# Side chains at a nanobody–methyltransferase interface

The starting design is a nanobody that sits on a tRNA N(3)-methylcytidine methyltransferase from Pentapetalae using all three CDR loops. Every structure and binding effect here is computed, not measured.

Target sequence: MAAAISVTPLVPYNRKRRPSAVKLRCYNGVEEDRKQWEKFYKRHQNKFFKDRHYLEKDWGHYFCHPKVLLEAGCGAGNTIFPLAKKYPQLYIHACDFSHHAVTLVKSHPNFRKDQINVFVCNIAEENLCDHIMPASVDIVTLVFTLSAVSPEKMPIIIQNLGLVLKPNGHVLFRDYAIGDYAQTMLMNKNQVISENFYFRGDGTCSYYFSEDFLSRLFERAGFVVVDVNTYNKEIINRARNITMQRRWIRAVFRRP

Starting nanobody: QVQLQESGGGLVQAGGSLRLSCAASGRTSDIVFMGWFRQAPGKEREFVATINLRVDNTYYTDSVKGRFTISRDNAKNTVYLQMNSLKPDDTAVYYCAATDTARGASYRESGYDYWGQGTQVTVSS

The two are predicted to dock like this:
Amino acid sequence: MAAAISVTPLVPYNRKRRPSAVKLRCYNGVEEDRKQWEKFYKRHQNKFFKDRHYLEKDWGHYFCHPKVLLEAGCGAGNTIFPLAKKYPQLYIHACDFSHHAVTLVKSHPNFRKDQINVFVCNIAEENLCDHIMPASVDIVTLVFTLSAVSPEKMPIIIQNLGLVLKPNGHVLFRDYAIGDYAQTMLMNKNQVISENFYFRGDGTCSYYFSEDFLSRLFERAGFVVVDVNTYNKEIINRARNITMQRRWIRAVFRRP
Amino acid sequence: QVQLQESGGGLVQAGGSLRLSCAASGRTSDIVFMGWFRQAPGKEREFVATINLRVDNTYYTDSVKGRFTISRDNAKNTVYLQMNSLKPDDTAVYYCAATDTARGASYRESGYDYWGQGTQVTVSS
């Protein structure tokens, strides 16, 4: 379930391998996704770069009082640890379906057992209420998690999040957007699983969201759309002499 | 490293009220949850109520909701269980429990590291 990675690598994988076996594994479901993400965390640990300015700048008011937070798809903790440091009043639940990711969080130098409850959970298949009191969470962060799951599993994940959210609780969402440079590269390499859904060279999958698709997905699960925006950024890779248009979506949804 | 001492138990008629107290001593600064479990004769120990001392969220088992209230003192070293509208089915030994570890499933006794010795509550018909 864990995307764990806040951004797609600047240069998409250009592996000379044929994608047939990897594509079939991602396409065949959540168990294969878990296996690929376990390999990813073992190989990369917590080395991926992250952009965290939006946590403080755009979302800070969600975190500045004593609140219960759930990070769904916490990865190696690259979102929750900056939040825990900046907002020590937060009480944090964090989950990932990768055992290795959870191990990385528990072994992190800034882990605090009195603030962070981290556990293994596949939120596409398991009920979050087995781990967290129903209707007890103020804020869910869903950062580069939903894109790692096949689109047909997304509705059940969102319903699962709704079970643990308080009335008027919020989902704070950030993920890949349609038109991102990495999407174009995956299309050009014929790594398409289905519309807007691709496998990557590292064996994981990625979905690229439109604002309409994302809004309807949450609305069908009973959420109110508070805000949805797509952000663009030019990134220059001087070593390869290319300019990449990166696109991300950020959104806020409220459980009525 | 944390010691819990309950008080306030006793005999009361149905419909009456009691207030239980649980005082924590030792390394109390790291306590996250403090709460109450109870065990009636011949039954398993069951969750009653707990409070998350970090965010002041309270949780209750369904059979006591609306009748029991858990609260704490300003120093977060003592929790109280105000028990109103008591029923004979509330008769049990009430145990105070605490943990210094963040939990998601606060209703399970396996999530608590420290336990008091219990105080008897008897509700006569």

Numbering is sequential along each chain, without an antibody scheme. Binder V32, F33, N52, R54 and A102 gather around target Y91. Binder R54 and D100 form salt bridges with target D114 and K113, while the CDR3 backbone hydrogen-bonds to target H131 and M133. Each step starts from, and is compared with, the best design so far.

## CDR3 and the edge of CDR2

Step 1 swaps N to W at position 57 and A to T at position 102. N57 only grazes target V68, S136 and K166. A102 nestles against target Y91, I116 and N117, with a backbone hydrogen bond to K113. The pair appears to impair predicted binding severely. No reliable pose emerges. Threonine may crowd a snug site, but the bulky tryptophan could also be responsible.

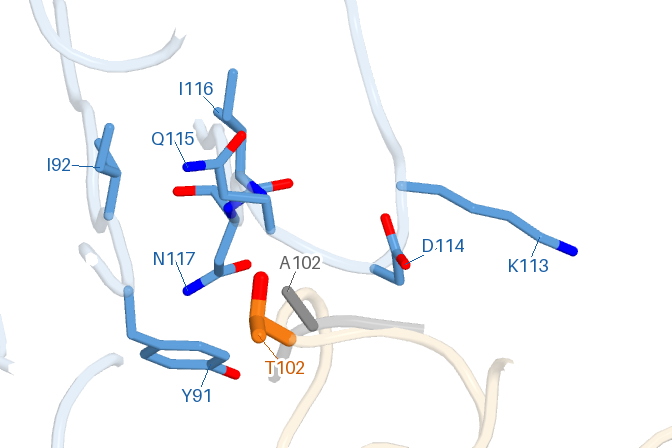
A to T at position 102, overlaid on the earlier pose near target Y91, I116 and N117, with the old side chain gray, the new one orange and target residues blue. In every panel, a dashed line is a polar contact in that particular model; the text follows the consensus of the predictions, so the two can differ.

Step 2 swaps A to L at position 105 and Y to L at position 107. A105 makes a backbone hydrogen bond with target H131, and Y107 rests on target M133. In a word, the prediction is better, and both swaps carry forward. The pose shifts: L105 reaches target V68, Y91, I92 and H93, L107 keeps M133, and CDR1 loses its packing against Y91. Extra hydrophobic burial at 105 is plausible, though neither swap is isolated.

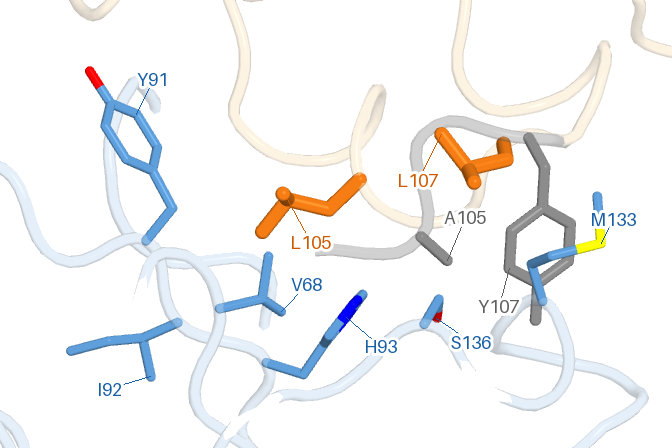
Leucines at 105 and 107 near target V68, Y91, H93 and M133, with the old binder overlaid on the new pose.

## CDR2 against Y91, V68 and D114

Step 3 swaps N to L at position 52, where asparagine leans on target Y91. The predicted verdict is sharply reduced binding. Leucine still touches Y91, so the contacts leave the drop unexplained.

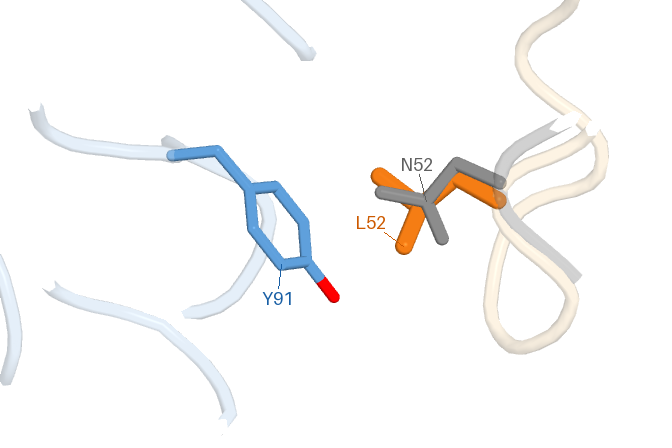
N to L at position 52, beside target Y91.

Step 4 swaps Y to L at position 59, whose ring now lies against target V68. The variant is predicted to fall far short of the best design so far. L59 merely brushes target S136, and binder L105 loses target I92. Leucine probably lacks the ring's reach, and new Y91 contacts from binder F33 and N52 do not compensate.

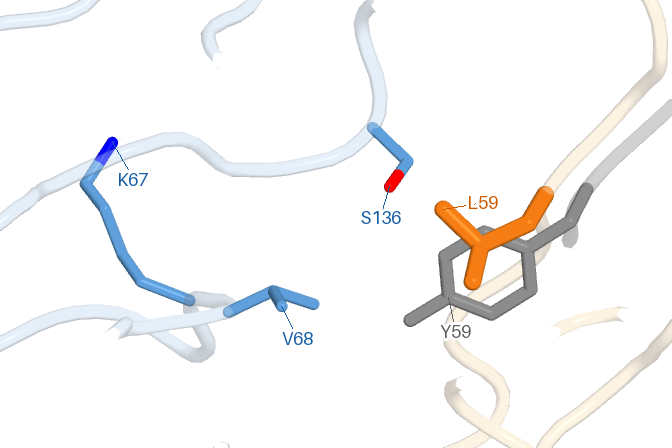
Y to L at position 59, with target K67, V68 and S136.

Step 5 swaps R to H at position 54. The arginine forms a salt bridge with target D114, though it also sits near the positive target R112. Modelled binding worsens. H54 hardly reaches Y91 or D114, probably because histidine is too short and too rarely charged to keep the bridge.

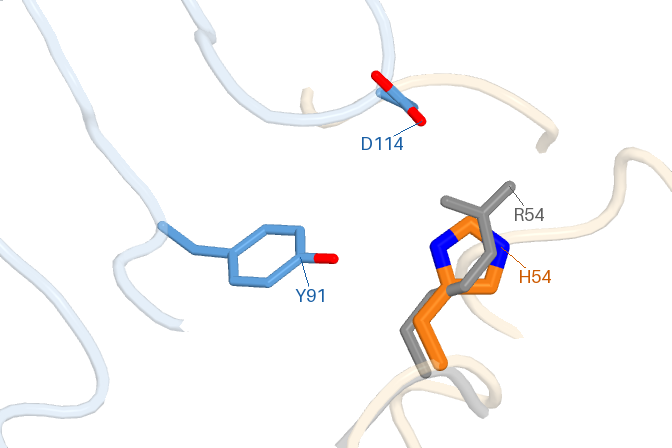
R to H at position 54, near target Y91 and D114.

## Around the C129–M133 stretch

Step 6 swaps R to K at position 108 and G to A at position 111. R108 hydrogen-bonds to the backbone of target C129, while G111 has no consistent contact. According to the prediction, the binder becomes worse at holding the target. K108 only skims C129 and D130, and binder S106 loses its backbone bond to M133. Lysine may not reproduce arginine's hydrogen bonding, or alanine may strain the loop.

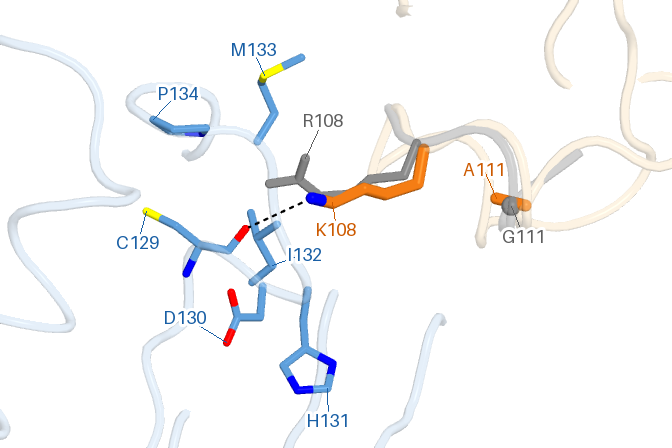
R to K at position 108 and G to A at position 111, with target C129 through P134.

Step 7 swaps N to G at position 52 and L to I at position 107, which touch target Y91 and M133 respectively. Together they appear to weaken computed binding greatly. G52 scarcely meets Y91. I107 keeps M133, but binder L105 loses I92 and the S106 backbone bond disappears. Removing a side chain and adding a branch near the backbone could each unsettle the fit.

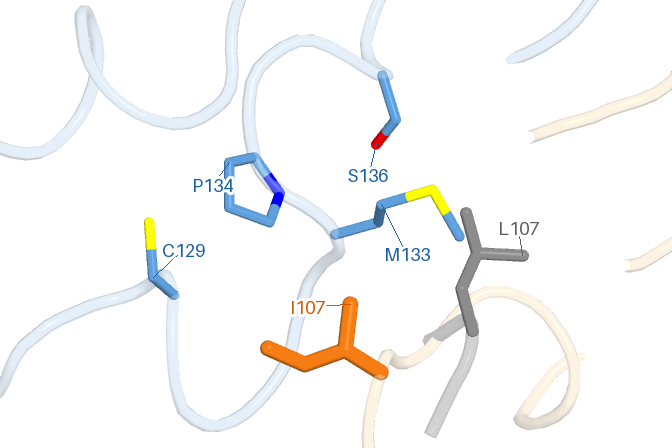
L to I at position 107, near target C129, M133, P134 and S136.

Step 8 swaps Y to S at position 59 and R to V at position 108, which contact target V68 and the C129 backbone respectively. I'd sum up the prediction as much worse. No dependable pose remains to inspect, but both replacements are probably too short for the old contacts, consistent with steps 4 and 6.

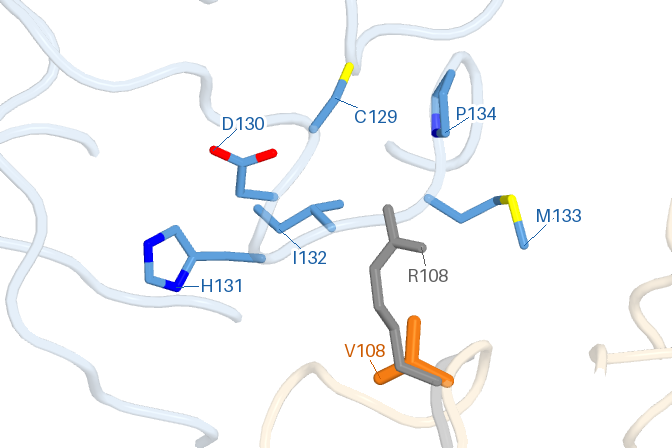
R to V at position 108, overlaid on the earlier pose beside target C129 through P134.

Step 9 swaps N to L at position 52 and S to V at position 106. N52 rests on target Y91, and S106 bonds backbone to backbone with target M133. The computed verdict is improved binding, and both swaps are kept. The pose shifts again. L52 stays on Y91, V106 packs against M133, binder V32 regains Y91, and binder R54 hydrogen-bonds to the target P88 backbone.

Because L52 alone fared so badly in step 3, V106 makes the difference here, perhaps by giving methionine a nonpolar partner and reseating the loops. Whether valine needs L52 is untested.

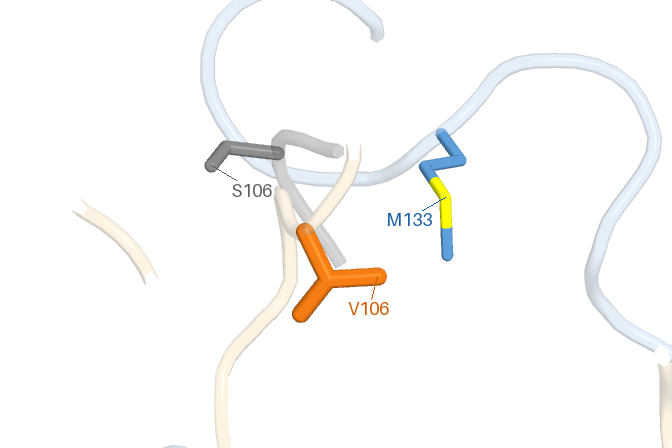
S to V at position 106 beside target M133, with the old binder overlaid on the new pose.

## The K113, M133 and Y91 contacts

Step 10 swaps D to E at position 100, the salt-bridge partner of target K113. In the prediction, it badly underperforms the best design so far. No credible pose results. The charge is unchanged, so the extra methylene may misplace the carboxylate or disturb CDR3.

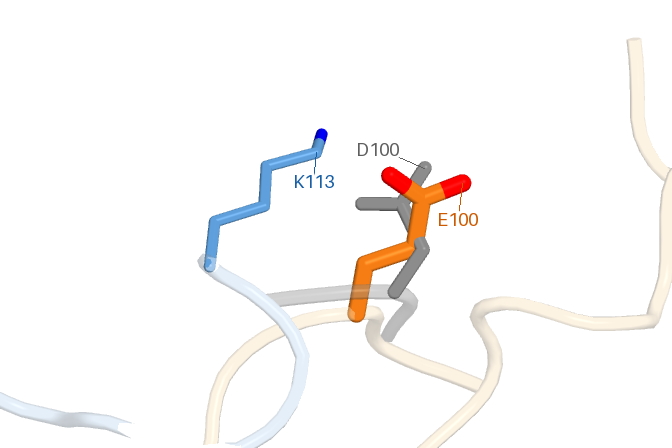
D to E at position 100, overlaid on the earlier pose near target K113.

Step 11 swaps L to P at position 52 and L to R at position 107. These leucines lie against target Y91 and M133 respectively. Predicted binding worsens drastically, and the pose is too uncertain to read. Proline could distort CDR2, and arginine brings charge to a greasy contact. Either might be enough.

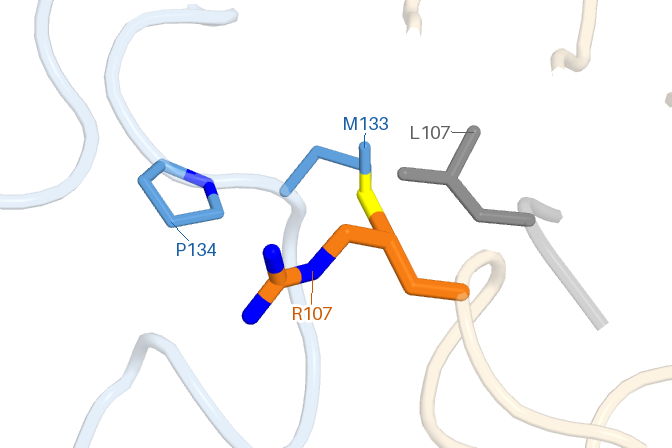
L to R at position 107, near target M133 and P134.

Step 12 swaps L to Y at position 107, restoring the starting residue against target M133. The prediction makes the binder better at holding the target, so tyrosine stays. Y107 keeps M133, while binder F33 regains target Y91 and binder L105 gains target D130. Aromatic rings pair well with methionine, which may help seat the loop. This hints that L105 drove the gain in step 2, although the pose has since changed.

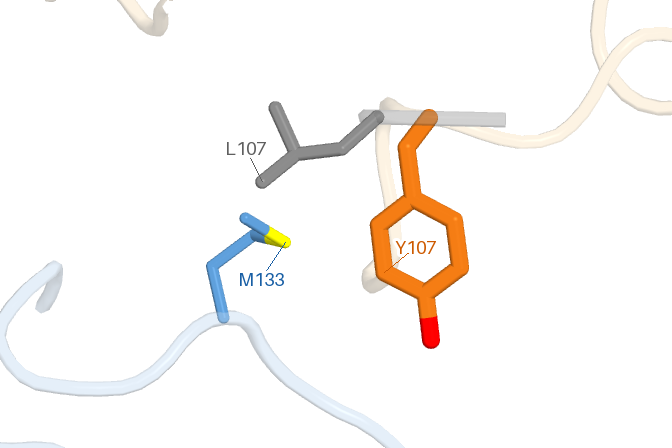
L to Y at position 107, against target M133.

Step 13 swaps L to Y at position 52, where leucine contacts target Y91. This appears to impair modelled binding. Y52 still meets Y91, so the contacts offer no clear cause, though a ring may be too bulky here.

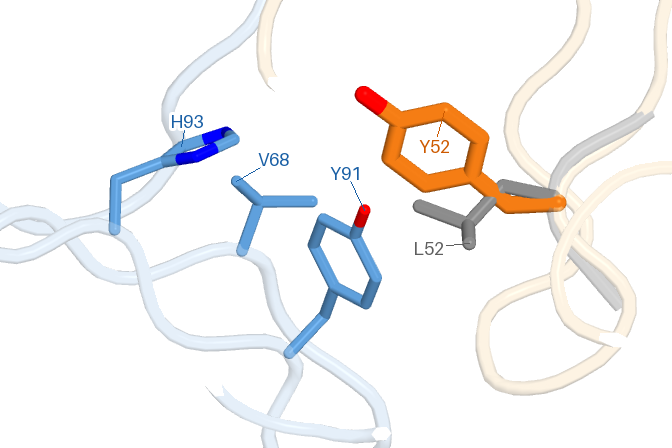
L to Y at position 52, with target V68, Y91 and H93.

Step 14 swaps F to Y at position 33 and R to I at position 54. F33 touches target Y91. R54 lies along target Q89, Y91 and Q115, bonds to the P88 and D114 backbones, and forms a salt bridge with D114. My one-word summary of the prediction is worse. Y33 only grazes Y91, and I54 keeps Q89 and Y91 but no polar links. Losing the bridge echoes step 5, though Y33 may contribute.

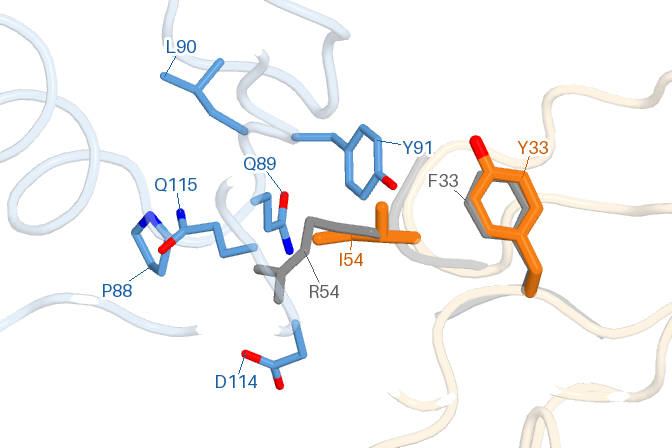
R to I at position 54 and F to Y at position 33, near target P88, Q89, Y91 and D114.

## The whole interface

The best design overall comes from step 12 and differs from the start by N to L at position 52, A to L at position 105 and S to V at position 106. It is predicted to bind far better than the start, with a confidently modelled interface.

Final nanobody: QVQLQESGGGLVQAGGSLRLSCAASGRTSDIVFMGWFRQAPGKEREFVATILLRVDNTYYTDSVKGRFTISRDNAKNTVYLQMNSLKPDDTAVYYCAATDTARGLVYRESGYDYWGQGTQVTVSS

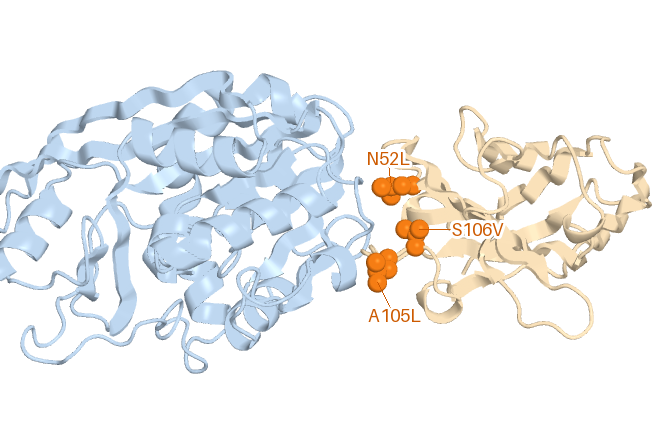
The final complex, with the target pale blue, the binder pale orange and side chains that differ from the start as orange spheres.

The predictions favor hydrophobic cover at two sites. Along target D130 through M133, that means binder L105, V106 and Y107, with Y59 also reaching M133. Around target Y91, it means binder V32, F33, a small A102 and L52, the last favored only alongside V106. The charged contacts favor a long, positive R54 for target D114 and a short, negative D100 for target K113.

The predictions argue against lengthening D100, replacing R54, shrinking Y59 or putting tyrosine at 52. Proline or glycine at 52, tryptophan at 57, threonine at 102, arginine or isoleucine at 107 and replacements for R108 are also suspect, but were tried only in pairs.